# Design review: a 74-residue minibinder against a thioredoxin domain-containing protein from Burkholderiales

Target, thioredoxin domain-containing protein (possibly one domain of it): MTAAPSSSSHDPGWQAICLCAEWCGVCREWEGVFETLSRSFPQVRFDWVDVEDEADALGELDIETFPTLLVAHGDRACFFGAVEPSSTQVSRLLDRLLADPHARRSESTEGHLLLHRLRASVLPKR
Starting binder, the first template: DSEEEFIRYFLSRFNQYREFIEYFKKKIKEIIKLIKSEGGDDENREKARKFRRKFRRFKRKHDNEFLRFLKRLQ

This is the structural model for those sequences.
Amino acid sequence: MTAAPSSSSHDPGWQAICLCAEWCGVCREWEGVFETLSRSFPQVRFDWVDVEDEADALGELDIETFPTLLVAHGDRACFFGAVEPSSTQVSRLLDRLLADPHARRSESTEGHLLLHRLRASVLPKR
Amino acid sequence: DSEEEFIRYFLSRFNQYREFIEYFKKKIKEIIKLIKSEGGDDENREKARKFRRKFRRFKRKHDNEFLRFLKRLQ
């Protein structure tokens, strides 16, 4: 059964990673809202990363504004930046990214490198 | 309107800075305890250096934001 079964991977998945810190009060309030929001986007894998717990994976990259969101489609970092801790605003962002998965210049070099490091060492492998 | 949004934004950023300072104070006390009890081994020295660099970067960003806020008050 070794023909060419690799064709089933042509629809890369979506992932939204929230970068936050427990010492930040906004983050503590946002965590539950972020989890609830995930139920409205079942096609998107939602992950939560505490930047203090995972400082080694971040390396020299500073996340100084919270919350910060990293959204990926397959191996592409489609968005990397600070977001308002608002279900409405983050839903709009996700709707926009999902509607145009091959958008031209939303990619981030820093986001791409971070995504790779997080998947390699922090986030559950699939 | 827009002035109210700016003040709210600044207060949010100022509050995050205060929370970081409280976290920093706790973490530096922990590092100092480790160094006193176990000596300055290489692992503890590296932890202290990494934490110091993070603090300097965080403080620099917030100082710049505070300066912009102060200028706007005039």

No binder described here was made or tested; the structures and the effects on binding are all computed predictions.

1. The first variant carried two changes in the binder's helix 1, Q16R and E19Y. In the template, Q16 packed on target C24 and hydrogen-bonded to the backbone of target F66, while E19 packed on target W23 and C24 and hydrogen-bonded to the backbone of G25. The way I see it, the pair was a large predicted loss for binding, and the template stayed as it was. The model could not place either new side chain reliably, so no new contacts can be described. Both changes removed a side chain that had been hydrogen-bonding to the target's backbone, which may be why the variant suffered, but the pair does not show which mattered more.

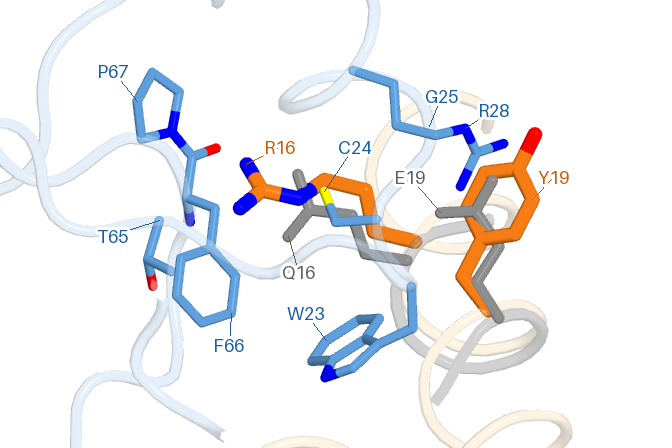
Q16R and E19Y laid onto the earlier design's pose, with the old side chains gray, the new ones orange and target residues including W23, C24, G25 and F66 blue. Each close-up shows one of several predicted models, with close polar atoms joined by dashes; only those that persist from model to model count as bonds in the text.

2. The next variant combined Y23N in helix 1 with F58G in helix 2. Binder Y23 had packed on target W23 and E52 and hydrogen-bonded to E52; binder F58 had packed on target W23 and E64. Relative to the template, the two changes together were predicted to weaken the association with the target, and they were not kept. Neither new residue had a dependable modelled position. Both changes took an aromatic ring away from the neighborhood of target W23, so lost ring surface is a plausible cause, though the two effects cannot be separated.

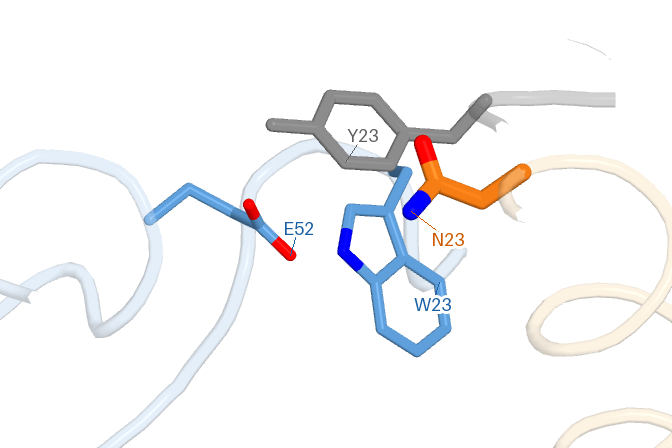
Y23N, shown with target residues W23 and E52.

3. Position 16 and position 19 were changed together again, this time as Q16H and E19L. The residues being replaced were the same two helix 1 side chains, with their hydrogen bonds to the backbones of target F66 and G25. There is reason to expect that this pair makes binding to the target much weaker, and the template was retained. Again the model gave no trustworthy placement for the new side chains. Leucine can pack but cannot form a side-chain hydrogen bond, which may account for part of the loss; what histidine contributed is unresolved.

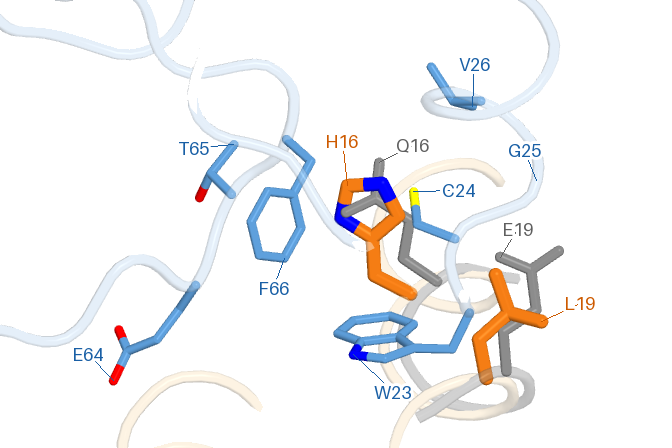
Q16H and E19L laid onto the earlier design's pose, near target residues W23, C24, G25 and F66.

4. Three helix 1 changes came together here: R13V, F20I and Y23K. In the template, R13 packed on target T65 and hydrogen-bonded to it, F20 packed on target W23, and Y23 touched target W23 and E52. The predicted effect of the trio on binding was strongly detrimental, so none of it was carried forward. The modelled positions of all three new side chains were too uncertain to interpret. The variant gave up two aromatic rings beside target W23 and a polar partner for T65, a likely but undivided set of causes.

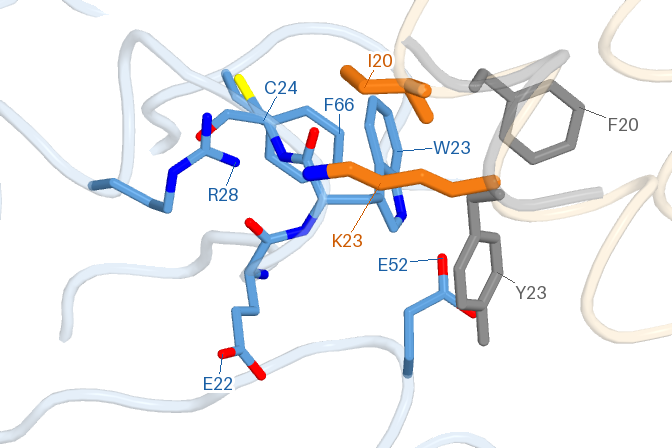
F20I and Y23K laid onto the earlier design's pose, with target residues including W23, C24 and E52.

5. A single change, S12Y, was made near the start of helix 1, where S12 had no steady contact with the target. The way I see it, S12Y was a predicted gain for binding, and it became part of the template. Y12 packed on target V26 and P85 and hydrogen-bonded to the backbone of F66, and neighboring binder Q16 now packed on F66 as well. The likely reason is that a large aromatic side chain covered nonpolar target surface that the small serine had left open.

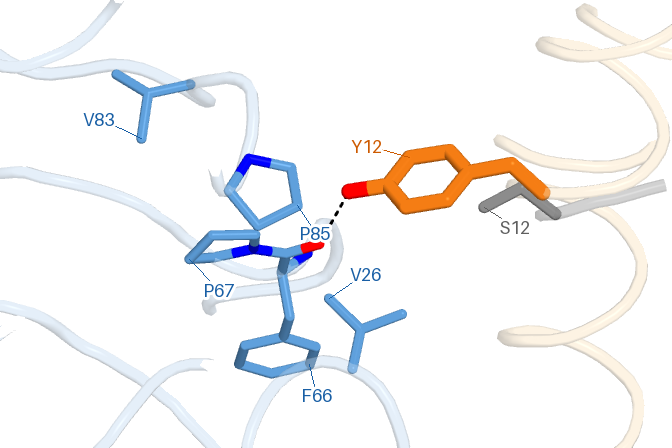
S12Y, shown with target residues V26, F66, P67, V83 and P85.

6. F24Y and K36E, both in helix 1, were tried together. Neither F24 nor K36 had a steady contact with the target. Relative to the template, the pair was not predicted to alter the association with the target appreciably, and the template was left alone. Y24 and E36 made no steady contacts either. With nothing gained or lost at the interface, a near-neutral result is unsurprising.

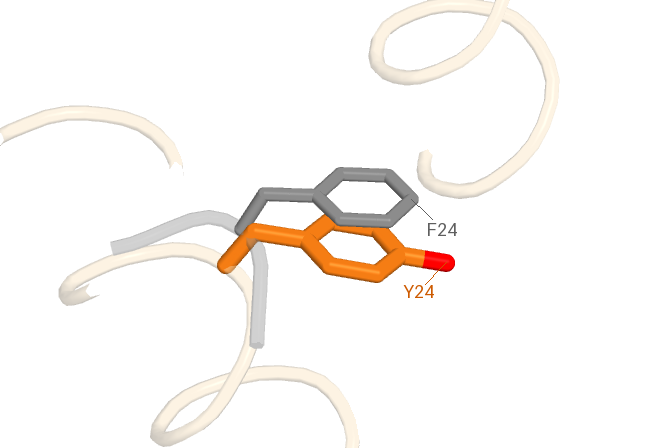
F24Y, with no target residue close enough to be drawn.

7. E19R changed one residue only, the glutamate that packed on target W23 and C24 and hydrogen-bonded to the backbone of target G25. There is reason to expect that E19R makes binding to the target much weaker, and it was dropped. The arginine had no reliable modelled position. This variant isolates position 19, and it suggests that length and polarity are not enough there: arginine has both, but carries the opposite charge.

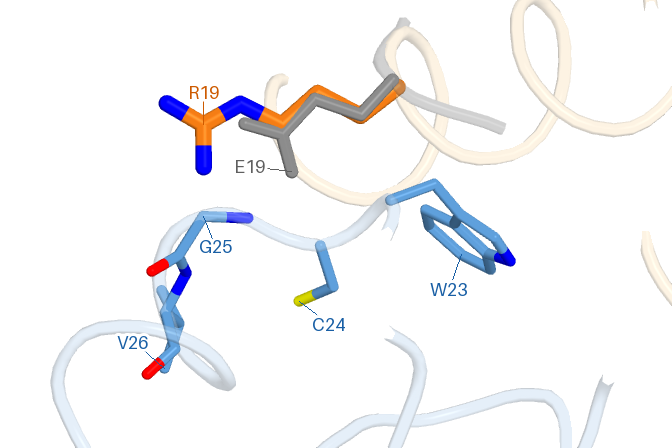
E19R laid onto the earlier design's pose, near target residues W23, C24, G25 and V26.

8. R13W replaced the helix 1 arginine that packed on target T65 and hydrogen-bonded to it. The predicted effect of R13W on binding was severely detrimental, and the template kept its arginine. The tryptophan could not be placed with confidence. Tryptophan is bulky and lacks arginine's positive charge, so it was probably a poor substitute beside a polar threonine, with acidic E64 next to it in the target sequence.

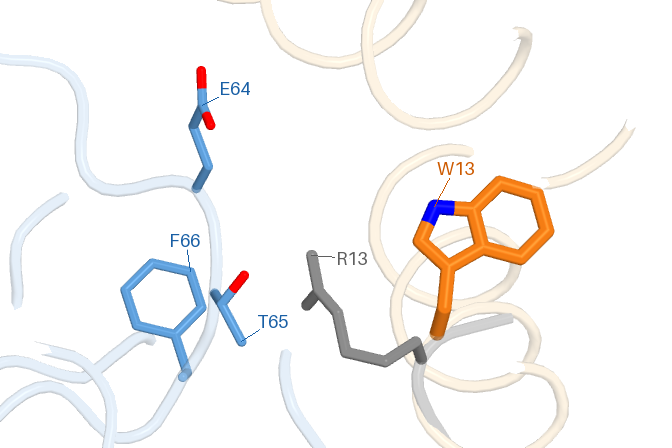
R13W, shown with target residues E64, T65 and F66.

9. E19L now appeared without any companion change, again replacing the side chain that contacted target W23 and C24 and the backbone of G25. The way I see it, E19L was a large predicted loss for binding, and E19 remained in the template. The leucine's position was not modelled reliably. Since leucine is close to glutamate in size but is nonpolar, the missing hydrogen bond to G25 is the probable culprit, and E19L alone was enough for a heavy loss without any change at position 16.

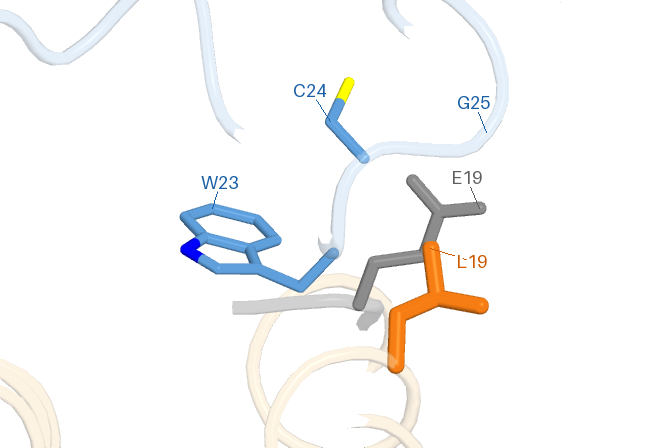
E19L, shown with target residues W23, C24 and G25.

10. F20G removed the whole side chain from binder F20, which had packed on target W23. Relative to the template, F20G was predicted to weaken the association with the target greatly, and it was not adopted. The model offered no dependable view of the altered site. Glycine has no side chain with which to cover the tryptophan, and its flexibility may also have disturbed the helix.

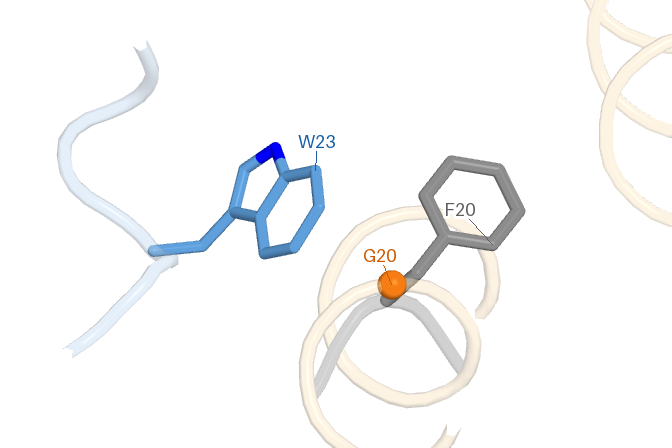
F20G laid onto the earlier design's pose, beside target residue W23.

11. Three changes to arginine were combined: F20R in helix 1, with K54R and K61R in helix 2. F20 had packed on target W23, K54 had formed a salt bridge with target E52, and K61 had touched target E64 and T65. There is reason to expect that the trio makes binding to the target stronger, and all three entered the template. R20 still packed on target W23 and added salt bridges with E52 and D62 and a hydrogen bond to the backbone of I63. R54 kept its salt bridge with E52, and R61 paired with D62, while binder F58 lost its packing on W23 and E64. Arginine's long, positively charged side chain probably suited this acidic patch, but the gain belongs to the three together.

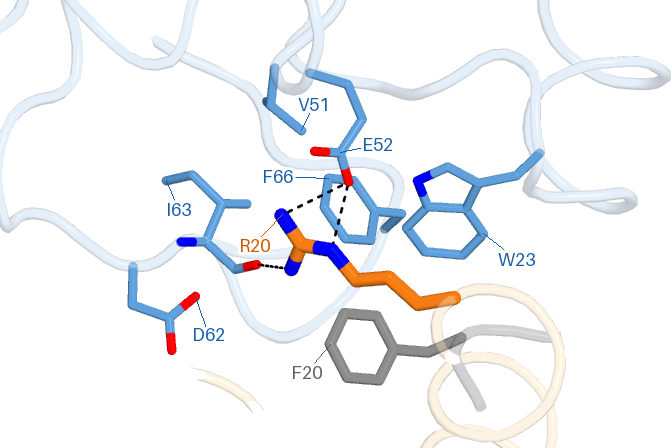
F20R, shown with target residues W23, V51, E52, D62, I63 and F66.

12. E46R reversed the charge of a helix 2 residue that had no steady contact with the target. The predicted effect of E46R on binding was roughly neutral, and the template did not change. R46 made no steady contact either, which fits a position away from the interface.

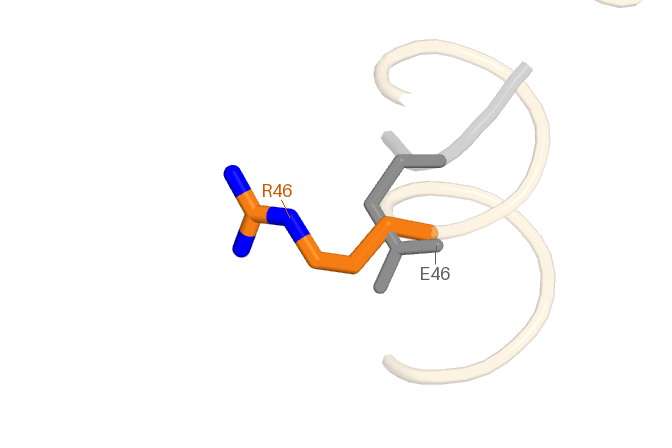
E46R, with no target residue close enough to be drawn.

13. F24Y returned, now paired with K33R, also in helix 1. Neither F24 nor K33 had a steady contact with the target in the template. The way I see it, the pair was a predicted gain for binding, and both changes were carried forward. Y24 packed on target E52 and hydrogen-bonded to it, and binder Y17 gained a hydrogen bond to target E64. R20 gave up its salt bridge with E52, and R33 touched nothing on the target. Tyrosine's hydroxyl gave the ring a way to engage an acidic residue, a plausible source of the gain, though K33R was not tested alone.

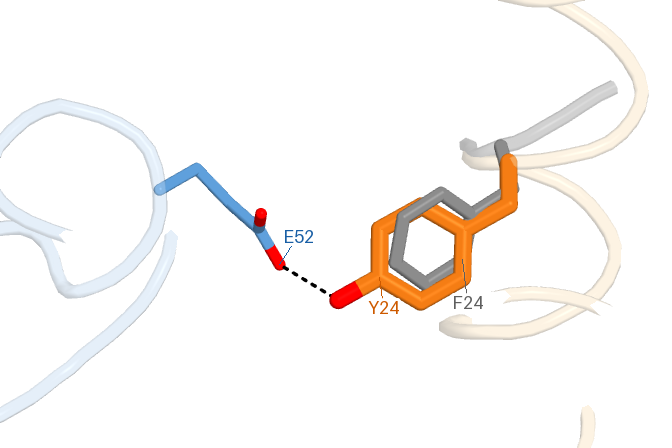
F24Y, shown with target residue E52.

14. E46R was tried again on the updated template, where E46 still had no steady target contact. Relative to that template, E46R was predicted to weaken the association with the target, and it was left out. R46 itself remained clear of the target. Elsewhere, R20 gained a salt bridge with target D62 while Y17 lost its hydrogen bond to E64. These shifts do not clearly explain the result.

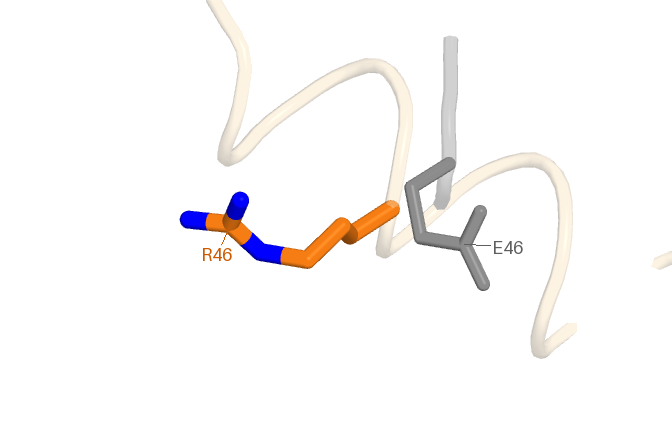
E46R on the updated template, with no target residue close enough to be drawn.

15. Y9D changed a helix 1 tyrosine that only grazed target T65. There is reason to expect that Y9D makes binding to the target weaker, and Y9 was kept. D9 had no steady contact, and the hydrogen bonds from binder R13 to T65 and from Y17 to E64 disappeared, as did the salt bridge between R57 and D62. An added negative charge is a likely handicap against a target surface rich in acids.

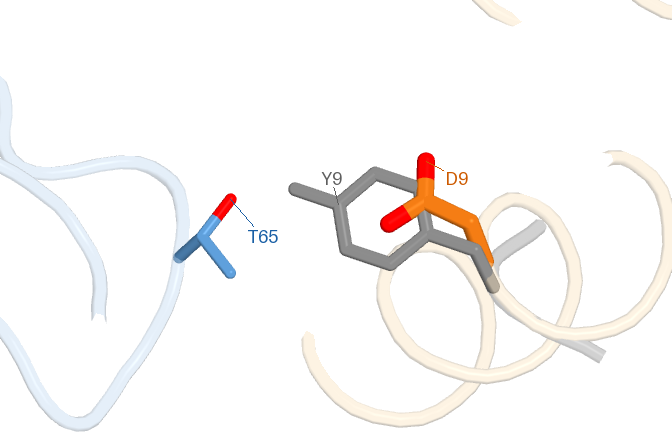
Y9D, shown with target residue T65.

16. K29E reversed the charge of a helix 1 residue that had no steady contact with the target. The predicted effect of K29E on binding was detrimental, and the lysine stayed. E29 did not reach the target. Binder R57 lost its salt bridge with D62 and Y17 its hydrogen bond to E64, although R20 and K50 gained salt bridges with D62 and D56. Less positive charge facing an acidic target may have contributed, but the contacts alone do not settle it.

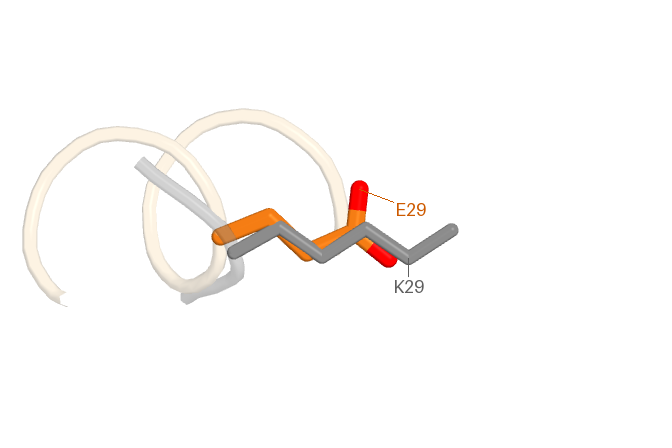
K29E, with no target residue close enough to be drawn.

17. N44Y placed a large aromatic residue in helix 2 where N44 had made no steady target contact. The way I see it, N44Y was a predicted loss for binding, and it was not retained. Y44 did not touch the target. R20 gained salt bridges with E52 and D62, but Y17, R57 and F58 each lost a contact with the acidic residues. Why a change at this distance should matter is not evident from the contacts.

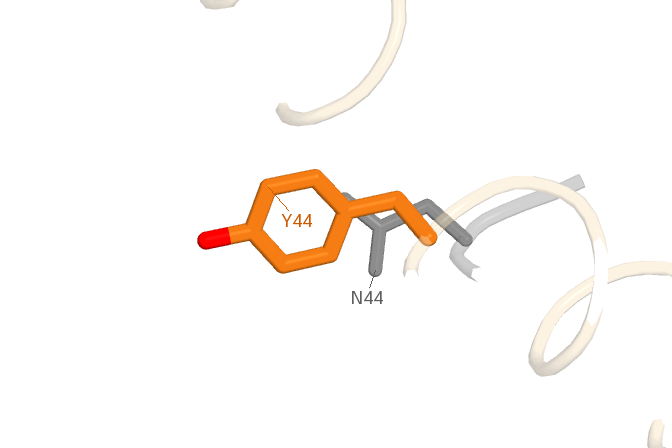
N44Y, with no target residue close enough to be drawn.

18. R61I replaced a helix 2 arginine that formed salt bridges with target D62 and E64 and packed on E64. Relative to the template, R61I was predicted to strengthen the association with the target, and it was carried forward. I61 merely brushed against E64. The contacts do not explain a gain from losing two salt bridges; one possibility is that the cost of stripping water from the arginine outweighed what those pairings returned.

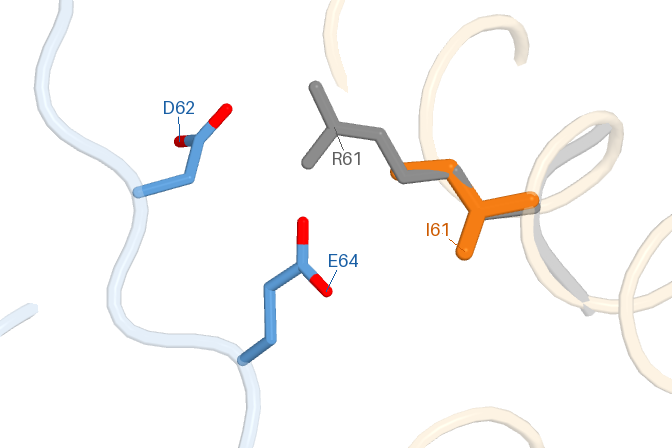
R61I, shown with target residues D62 and E64.

19. Y17K replaced a helix 1 tyrosine that packed on target E64 and hydrogen-bonded to it. There is reason to expect that Y17K makes binding to the target weaker, and the template kept Y17. K17 still packed on E64 and formed a salt bridge with it, but R20 lost its packing on F66 and R54 its salt bridge with D62. The new charge pairing apparently did not make up for the lost aromatic ring and the contacts that went with it.

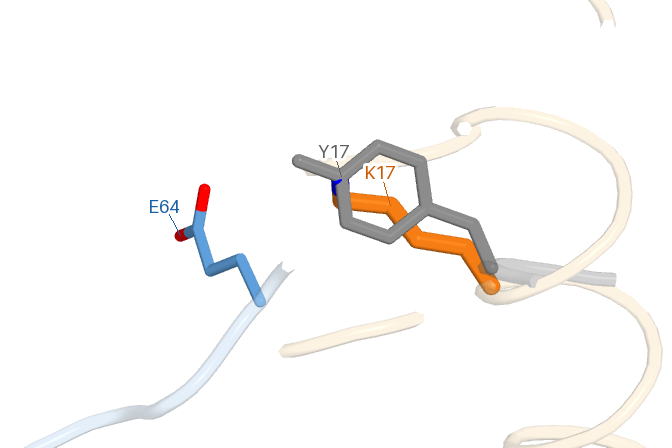
Y17K, shown with target residue E64.

The best design was therefore the template left after R61I, carrying S12Y, F20R, F24Y, K33R, K54R and R61I. Its predicted binding was far stronger than that of the starting design.

Final design: DSEEEFIRYFLYRFNQYRERIEYYKKKIKEIIRLIKSEGGDDENREKARKFRRRFRRFKRIHDNEFLRFLKRLQ

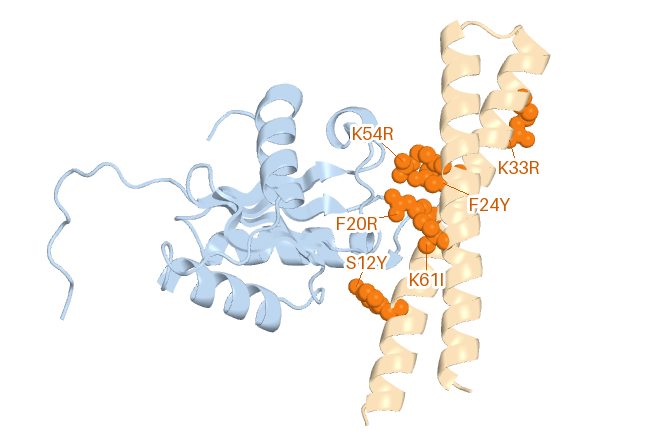
The whole final complex, with the target pale blue, the binder pale orange and the side chains that differ from the start shown as orange spheres.

What this target wants from a binder, as far as the predictions go, is a helix 1 that carries most of the interface and a helix 2 that supports it with positive charge. They favor glutamate at position 19 above all: tyrosine, leucine and arginine all fared far worse, the last two even as single changes. Q16 is best kept for its contacts with target C24 and F66, though its replacements were only tried alongside changes at E19. Position 12 favors a large aromatic that can cover V26 and reach the backbone of F66.

Position 20 needs a side chain that covers target W23. Glycine failed there alone and isoleucine failed in company, while arginine did well in a group of three. Tyrosine is favored at 17, and probably at 23 and 24, where a ring with a hydroxyl can meet W23 or the acids E52 and E64. Arginines at 54 and 57 suit D62, and arginine at 13 was much preferred to tryptophan.

The predictions advise against extra negative charge facing this acidic surface, and against assuming that every added salt bridge helps: isoleucine beat arginine at 61, and lysine lost to tyrosine at 17. Positions without target contact, such as 29, 44 and 46, offered no gains and are best left alone.